# Fitting a minibinder to a Clostridium FeS cluster biogenesis protein

Target sequence: MNIVFDEKVKKALLELLKDTSADYIRIKPFRGCGKPAYQISISFKGKKDDEEKINEINFVFSKEDRDIIDNIEIKYDKDIYNDGFYIRKIL

Starting binder: GPGGYETLTLRFKPADDDDDDDEYRTVTIQFPQALINRYRDRLAKAAEDWEDLLFAESQIRNNIVRALSRQKIKVDGDEVDQILEQAKARIQ

Backbone model:
Amino acid sequence: MNIVFDEKVKKALLELLKDTSADYIRIKPFRGCGKPAYQISISFKGKKDDEEKINEINFVFSKEDRDIIDNIEIKYDKDIYNDGFYIRKIL
Amino acid sequence: GPGGYETLTLRFKPADDDDDDDEYRTVTIQFPQALINRYRDRLAKAAEDWEDLLFAESQIRNNIVRALSRQKIKVDGDEVDQILEQAKARIQ
């Protein structure tokens, strides 16, 4: 499982998890008619999830989504409208 | 943003060994009005930029998880999904 993110993203992910009992960052892929999109949120682990610890961040995702989530890059840019995360597939 | 909240009482079926039992638990969650308004706005514009809707939804989900944490309600990810889908139905 390859999930790439820098220290700015890591800090933003830890801030999402702050002051909650949720220990996981969930990545959920969406397949539309165009390119896939990804949603990132805080989460608890469910029964159909796999987990991966990467660079001290605990990720969860559905077992069936493992291949779609492999080889992604997470970006965080406070200059983007919504002050949000941006996720894309790496080649 | 607005200082108001919308309070929703939401139901979920516990993930325990109650698969033959129809009992639901309820949880009452406050959603900042600004968060609800953003979700509604992005829902109305989803045909143009559905990725903004996904971001707005993730903020609703995060609010649910944080509220459950503050109330010390123990759930798993599948139960959060039930709560989220009901919240989305009530909001739209």

The target was an FeS cluster biogenesis domain-containing protein from Clostridium, or possibly one domain of it. Its binding site ran across strands bearing R26, K28, F30 and A37 through S43, bordered by loops. The 92-residue minibinder laid its second helix along this surface, with its first and third helices at the edges.

All structures here were modeled, so every binding effect is a prediction rather than a measurement. Each design was built from and compared with the reference, the best design so far.

## Helix 2 and the target's strands

The first design combined S58M+N62V. The binder's S58 had rested on target Q39, while N62 touched S41 and I42 and hydrogen-bonded to the I42 backbone. The pair was predicted to weaken binding greatly. M58 reached S41 as well as Q39, but V62 kept only a contact with I42. Valine's side chain cannot hydrogen-bond, a plausible cost, although the bulkier methionine may also have contributed.

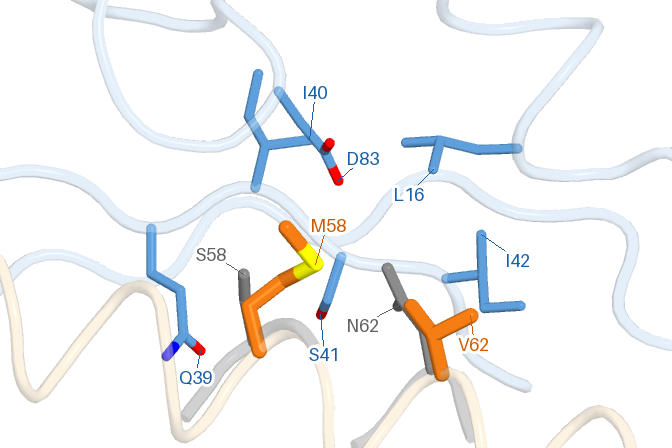
S58M+N62V near target Q39, S41 and I42, with old side chains in gray, new ones in orange and target residues in blue. The close-ups each come from a single predicted structure, whose polar contacts are dashed; the text goes by what most predictions agree on, which may be fewer bonds.

D49E+D52N altered the start of helix 2, where D49 had no stable target contact and D52 only grazed target N82. The computed effect was strongly unfavorable. The binder could no longer be placed reliably on the target, a result that the sparse original contacts did not explain.

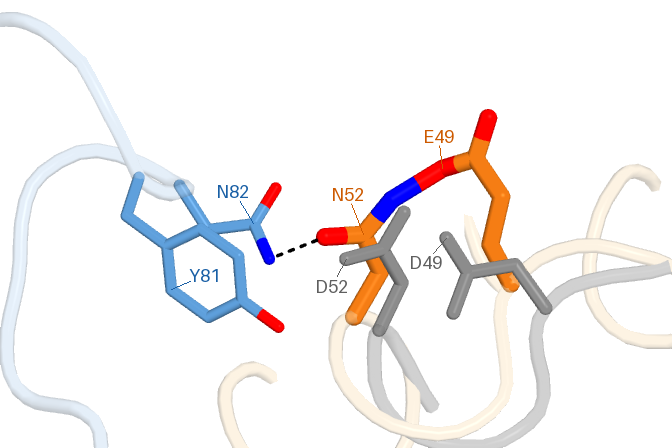
D49E+D52N with target Y81 and N82.

Next came L54I+R61F. L54 had leaned on target F30 and bonded through its backbone to Q39, while R61 touched S41 and sat near the similarly positive K28. Introducing the pair left predicted affinity about unchanged. I54 kept leucine's contacts and also packed against Q39, and F61 stayed on S41. Any relief from charge repulsion may have been offset elsewhere, as binder W50 lost touch with target A37.

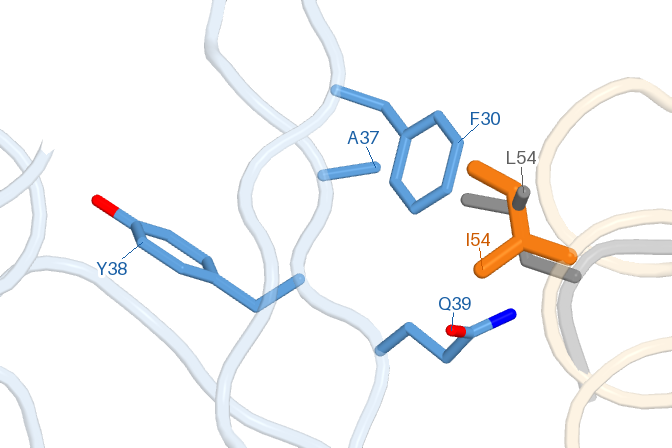
L54I beside target F30, A37, Y38 and Q39.

W50P replaced a tryptophan that lay against target F30 and A37. In the model, it left binding essentially as it was. P50 made no lasting contact, but binder S69 gained a hydrogen bond to target T20, and binder D81 a salt bridge to K28. Those gains may have compensated for the missing ring.

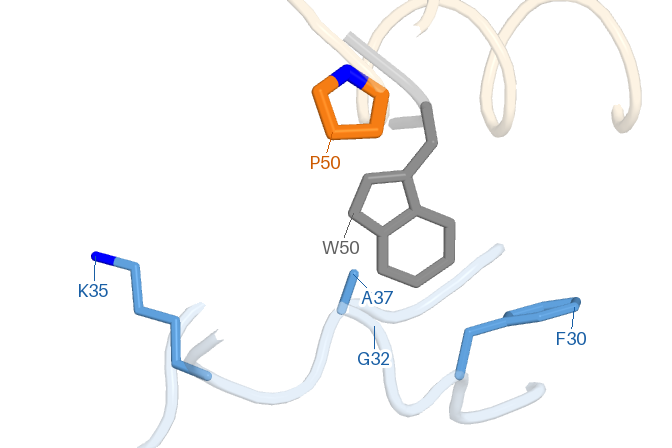
W50P near target F30, G32, K35 and A37.

## The flanks of the site

E51L+D76N removed two negative charges. E51 had packed against target A37, and D76 had brushed F44, K45 and K47. The prediction was unfavorable. L51 scarcely reached A37, N76 remained peripheral, and binder E57 lost its hydrogen bond to target Q39. Either substitution could have been responsible.

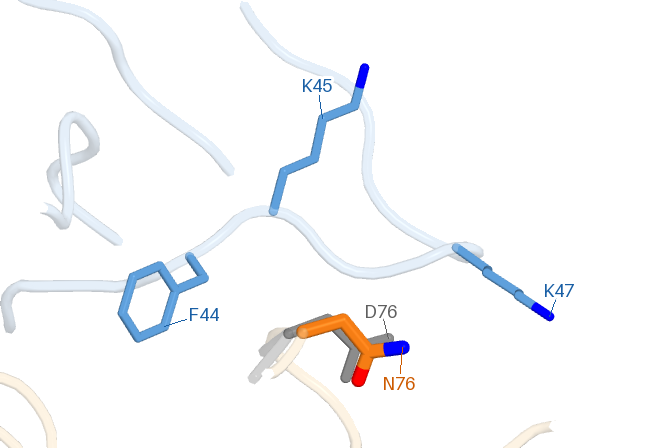
D76N beside target F44, K45 and K47.

E51L was then tested alone, again replacing the glutamate on target A37. Introducing it decreased predicted affinity, so it was enough to cause a loss without D76N. Leucine only skimmed A37 and Y81, suggesting that its branched, nonpolar side chain found no snug place there.

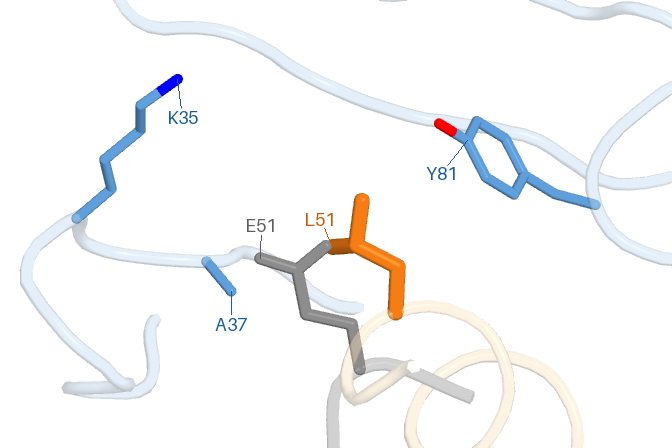
E51L near target K35, A37 and Y81.

D76R reversed the charge of the loop residue that grazed target F44, K45 and K47. Binding was predicted to stay about the same. R76 settled against K47, while binder R61 lost its packing on S41. Contact between two positive residues probably offered little net benefit.

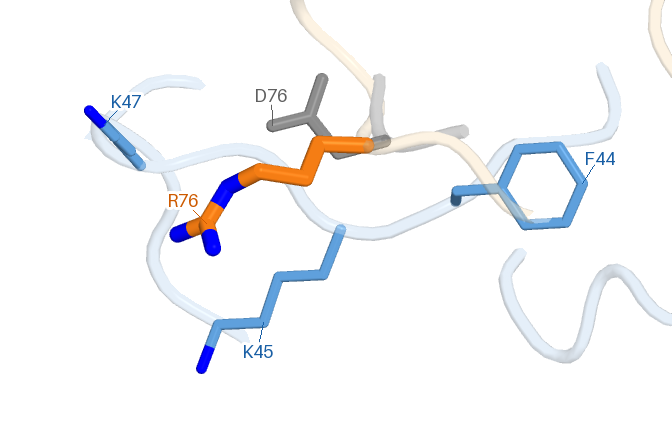
D76R with target F44, K45 and K47.

## Across from R26, K28 and Q39

L54M+S58K changed two residues that met target Q39, with L54 also touching F30. The pair was computed to be highly unfavorable, and no reliable binding pose emerged. As with S58M, a long side chain at 58 may have crowded the strand, but neither design isolated that position. The starting binder remained the reference.

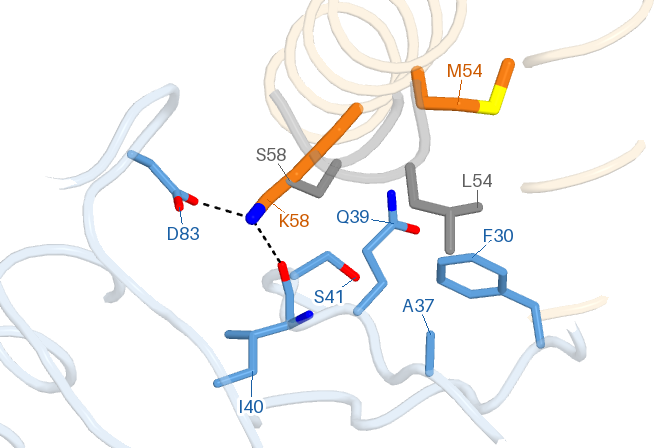
L54M+S58K opposite target F30, A37, Q39 and S41.

D81E lengthened a helix 3 aspartate that had no consistent target contact. Introducing it increased predicted affinity, and this design became the reference. E81 formed salt bridges with target R26 and K28, and binder R61 gained a hydrogen bond to S41. The extra methylene group likely brought the same negative charge within easier reach of the positive patch.

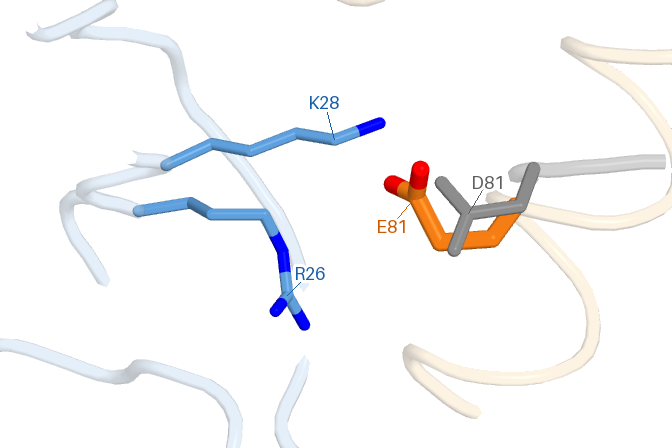
D81E with target R26 and K28.

With E81 carried forward, the next design was K13R+R61F. K13 had no regular target partner, while R61 hydrogen-bonded to target Q39 and S41 close to the positive R26 and K28. The pair left modeled binding much as it was. R13 found no partner either, and F61 rested on Q39 and S41. Giving up hydrogen bonds for packing and less repulsion appeared to be an even trade.

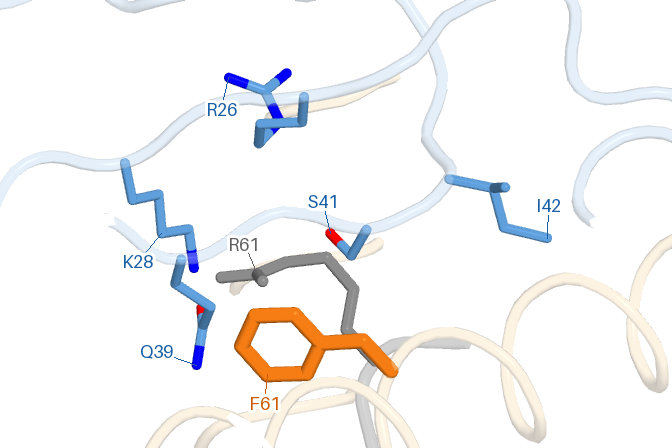
R61F among target R26, K28, Q39 and S41.

## Around I42 and the bordering loops

V65I enlarged a valine seated on target I42 and F44. It had no clear predicted effect. I65 kept both contacts and added S43, while binder R66 slipped off I42. This hydrophobic patch seemed to accept either branched side chain.

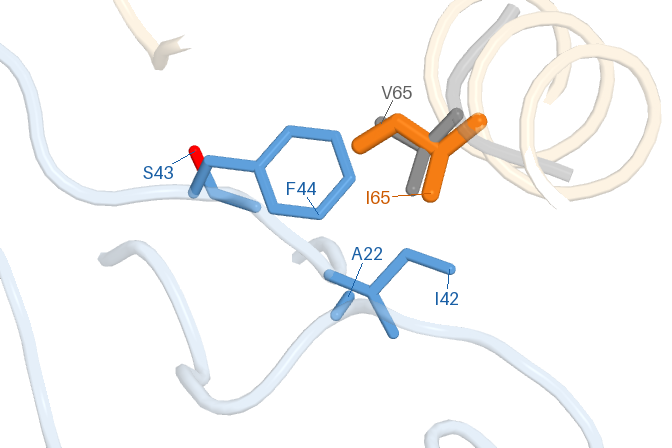
V65I beside target A22, I42, S43 and F44.

F55T+E81Q replaced a ring lying on target N82 and D83, along with the glutamate paired with R26 and K28. Introducing both lowered predicted affinity. T55 retained only D83, and neutral Q81 lost the salt bridges, just grazing K28. The loss of charge was a likely cause, but it could not be separated from the loss of the ring.

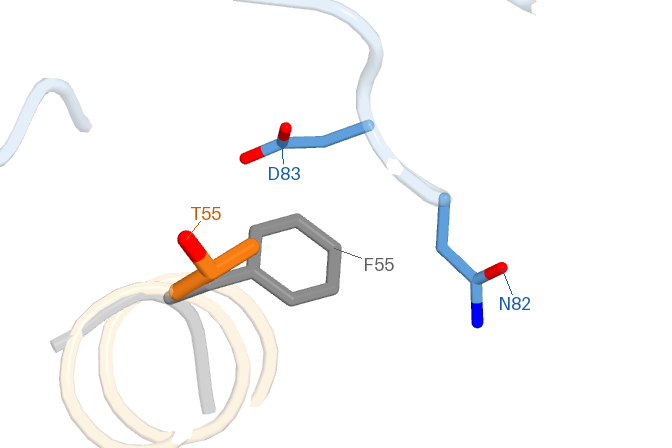
F55T with target N82 and D83.

E57Q+R66K altered two hydrogen-bonding residues. E57 had bonded to target Q39, and R66 to the L16 backbone while lying across T20 and I42. Binding was expected to remain about level. Both bonds disappeared, with Q57 only brushing F30 and Q39, but K66 preserved the packing. At 66, the long hydrocarbon stem may have mattered more than the bond at its tip.

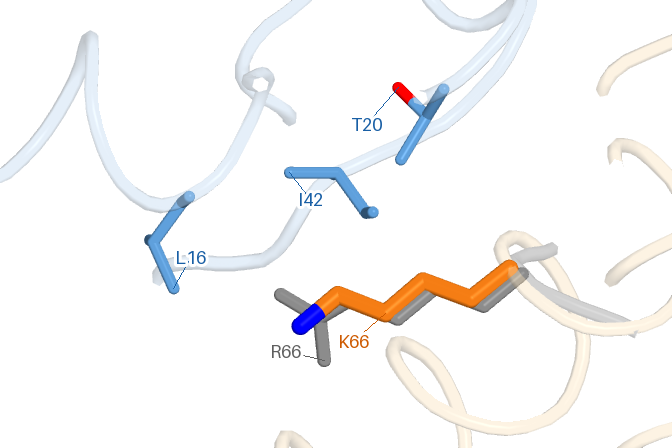
R66K near target L16, T20 and I42.

R61H+V65R changed the arginine bonded to target Q39 and S41 and the valine on I42 and F44. The modeled result was very unfavorable. The binder adopted a different pose, with H61 on S41 and I42, and R65 against L16 and bonded to its backbone. A long, charged residue probably suited the hydrophobic patch poorly, though R61H may have shared the blame.

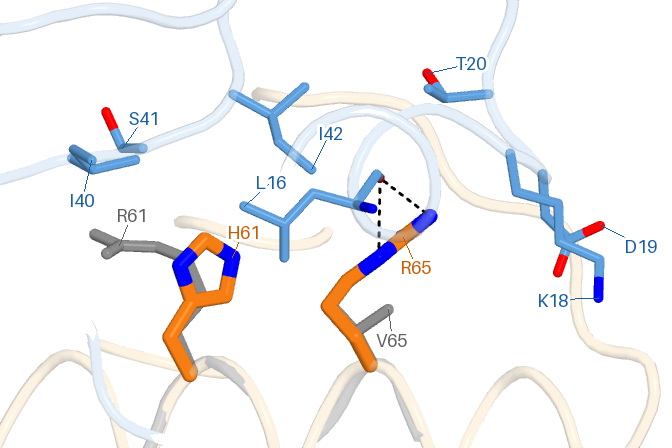
R61H+V65R near target L16, S41 and I42, with the old binder laid onto the new pose.

## Along the face of helix 2

A15S+S58G changed a loop alanine whose backbone bonded to target K47, plus the serine resting on Q39. The pair was predicted to strengthen binding and joined D81E in the reference. S15 kept the backbone bond, G58 only lightly touched Q39 and S41, and binder E81 lost its salt bridge to K28. These contacts did not explain the gain. Glycine may have eased crowding, consistent with the setbacks involving methionine and lysine at 58, but A15S could also have contributed.

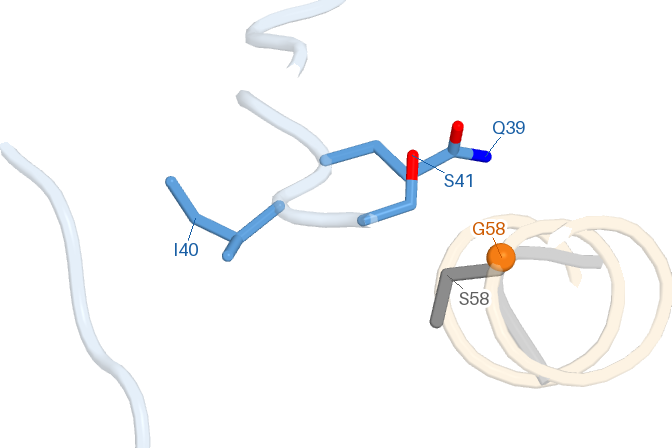
S58G opposite target Q39, I40 and S41.

W50P+L54F replaced two residues that both lay on target F30 and A37, with L54 also bonded through its backbone to Q39. Introducing them raised predicted affinity, and both were carried forward. P50 touched F30, while F54 kept the backbone bond and spread across K28, P29, F30, Y38 and Q39. The flat ring plausibly covered these strands better than leucine. The earlier neutral result for W50P pointed the same way, although L54F was never tested alone.

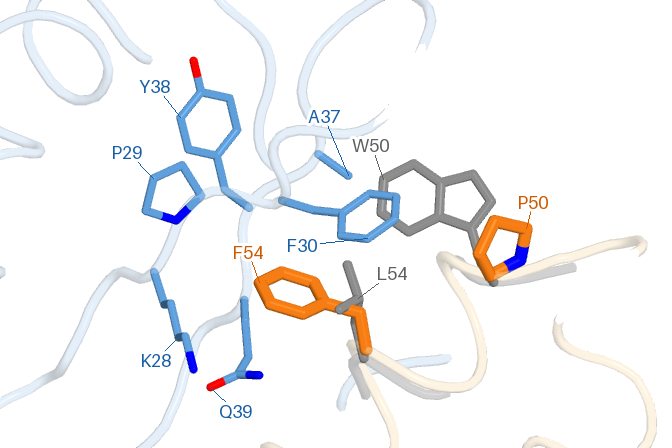
W50P+L54F with target K28, P29, F30, Y38 and Q39.

Y39L+S69T changed a helix 1 tyrosine with no stable target contact, and a serine that touched target T20 and hydrogen-bonded to the backbone and side chain of S21. Together they were predicted to weaken binding. L39 stayed out of contact and T69 preserved serine's interactions, though binder E51 came off A37 and R66 off I42. Threonine's extra methyl or altered packing within the binder may have nudged the helix, but the cause was unclear.

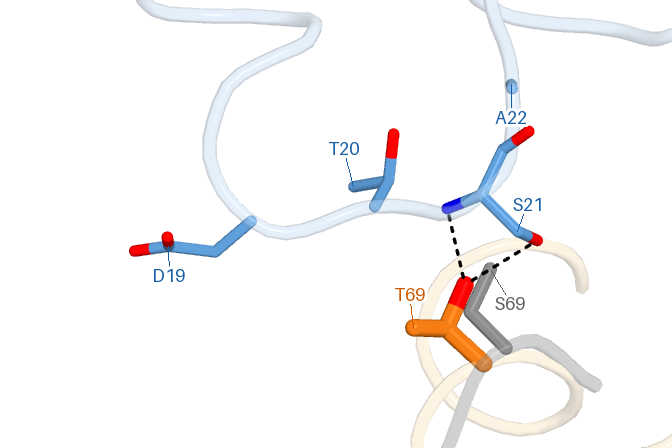
S69T beside target D19, T20, S21 and A22.

## The whole interface

The best design carried A15S+W50P+L54F+S58G+D81E. It was predicted to bind far better than the starting binder, and its interface was modeled with confidence.

Final binder: GPGGYETLTLRFKPSDDDDDDDEYRTVTIQFPQALINRYRDRLAKAAEDPEDLFFAEGQIRNNIVRALSRQKIKVDGDEVEQILEQAKARIQ

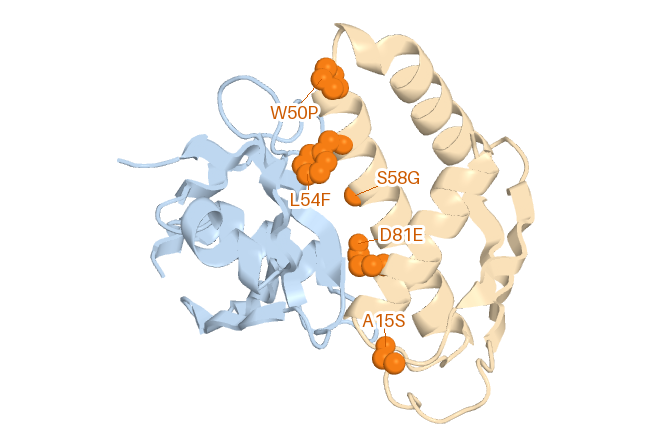
The final complex, with the target in pale blue, the binder in pale orange and side chains that differ from the start as orange spheres.

The predictions favored a helix fitted closely along the target's strands. On the binder, that meant an aromatic ring at 54 by target F30, very little bulk at 58, a hydrogen-bonding asparagine at 62 for the I42 backbone, and valine or isoleucine at 65 over I42 and F44. Glutamate at 51, phenylalanine at 55, arginine or lysine at 66 and serine at 69 completed the face. Most of these preferences were inferred from paired substitutions.

Glutamate was favored over aspartate at binder position 81, near target R26 and K28, although its salt bridges did not persist in the final model. Positions 50, 61 and 76 tolerated some very different side chains. The predictions argued against leucine at 51 and, less directly, against long side chains at 58, valine at 62, arginine at 65 and the seemingly mild pairs D49E+D52N and Y39L+S69T.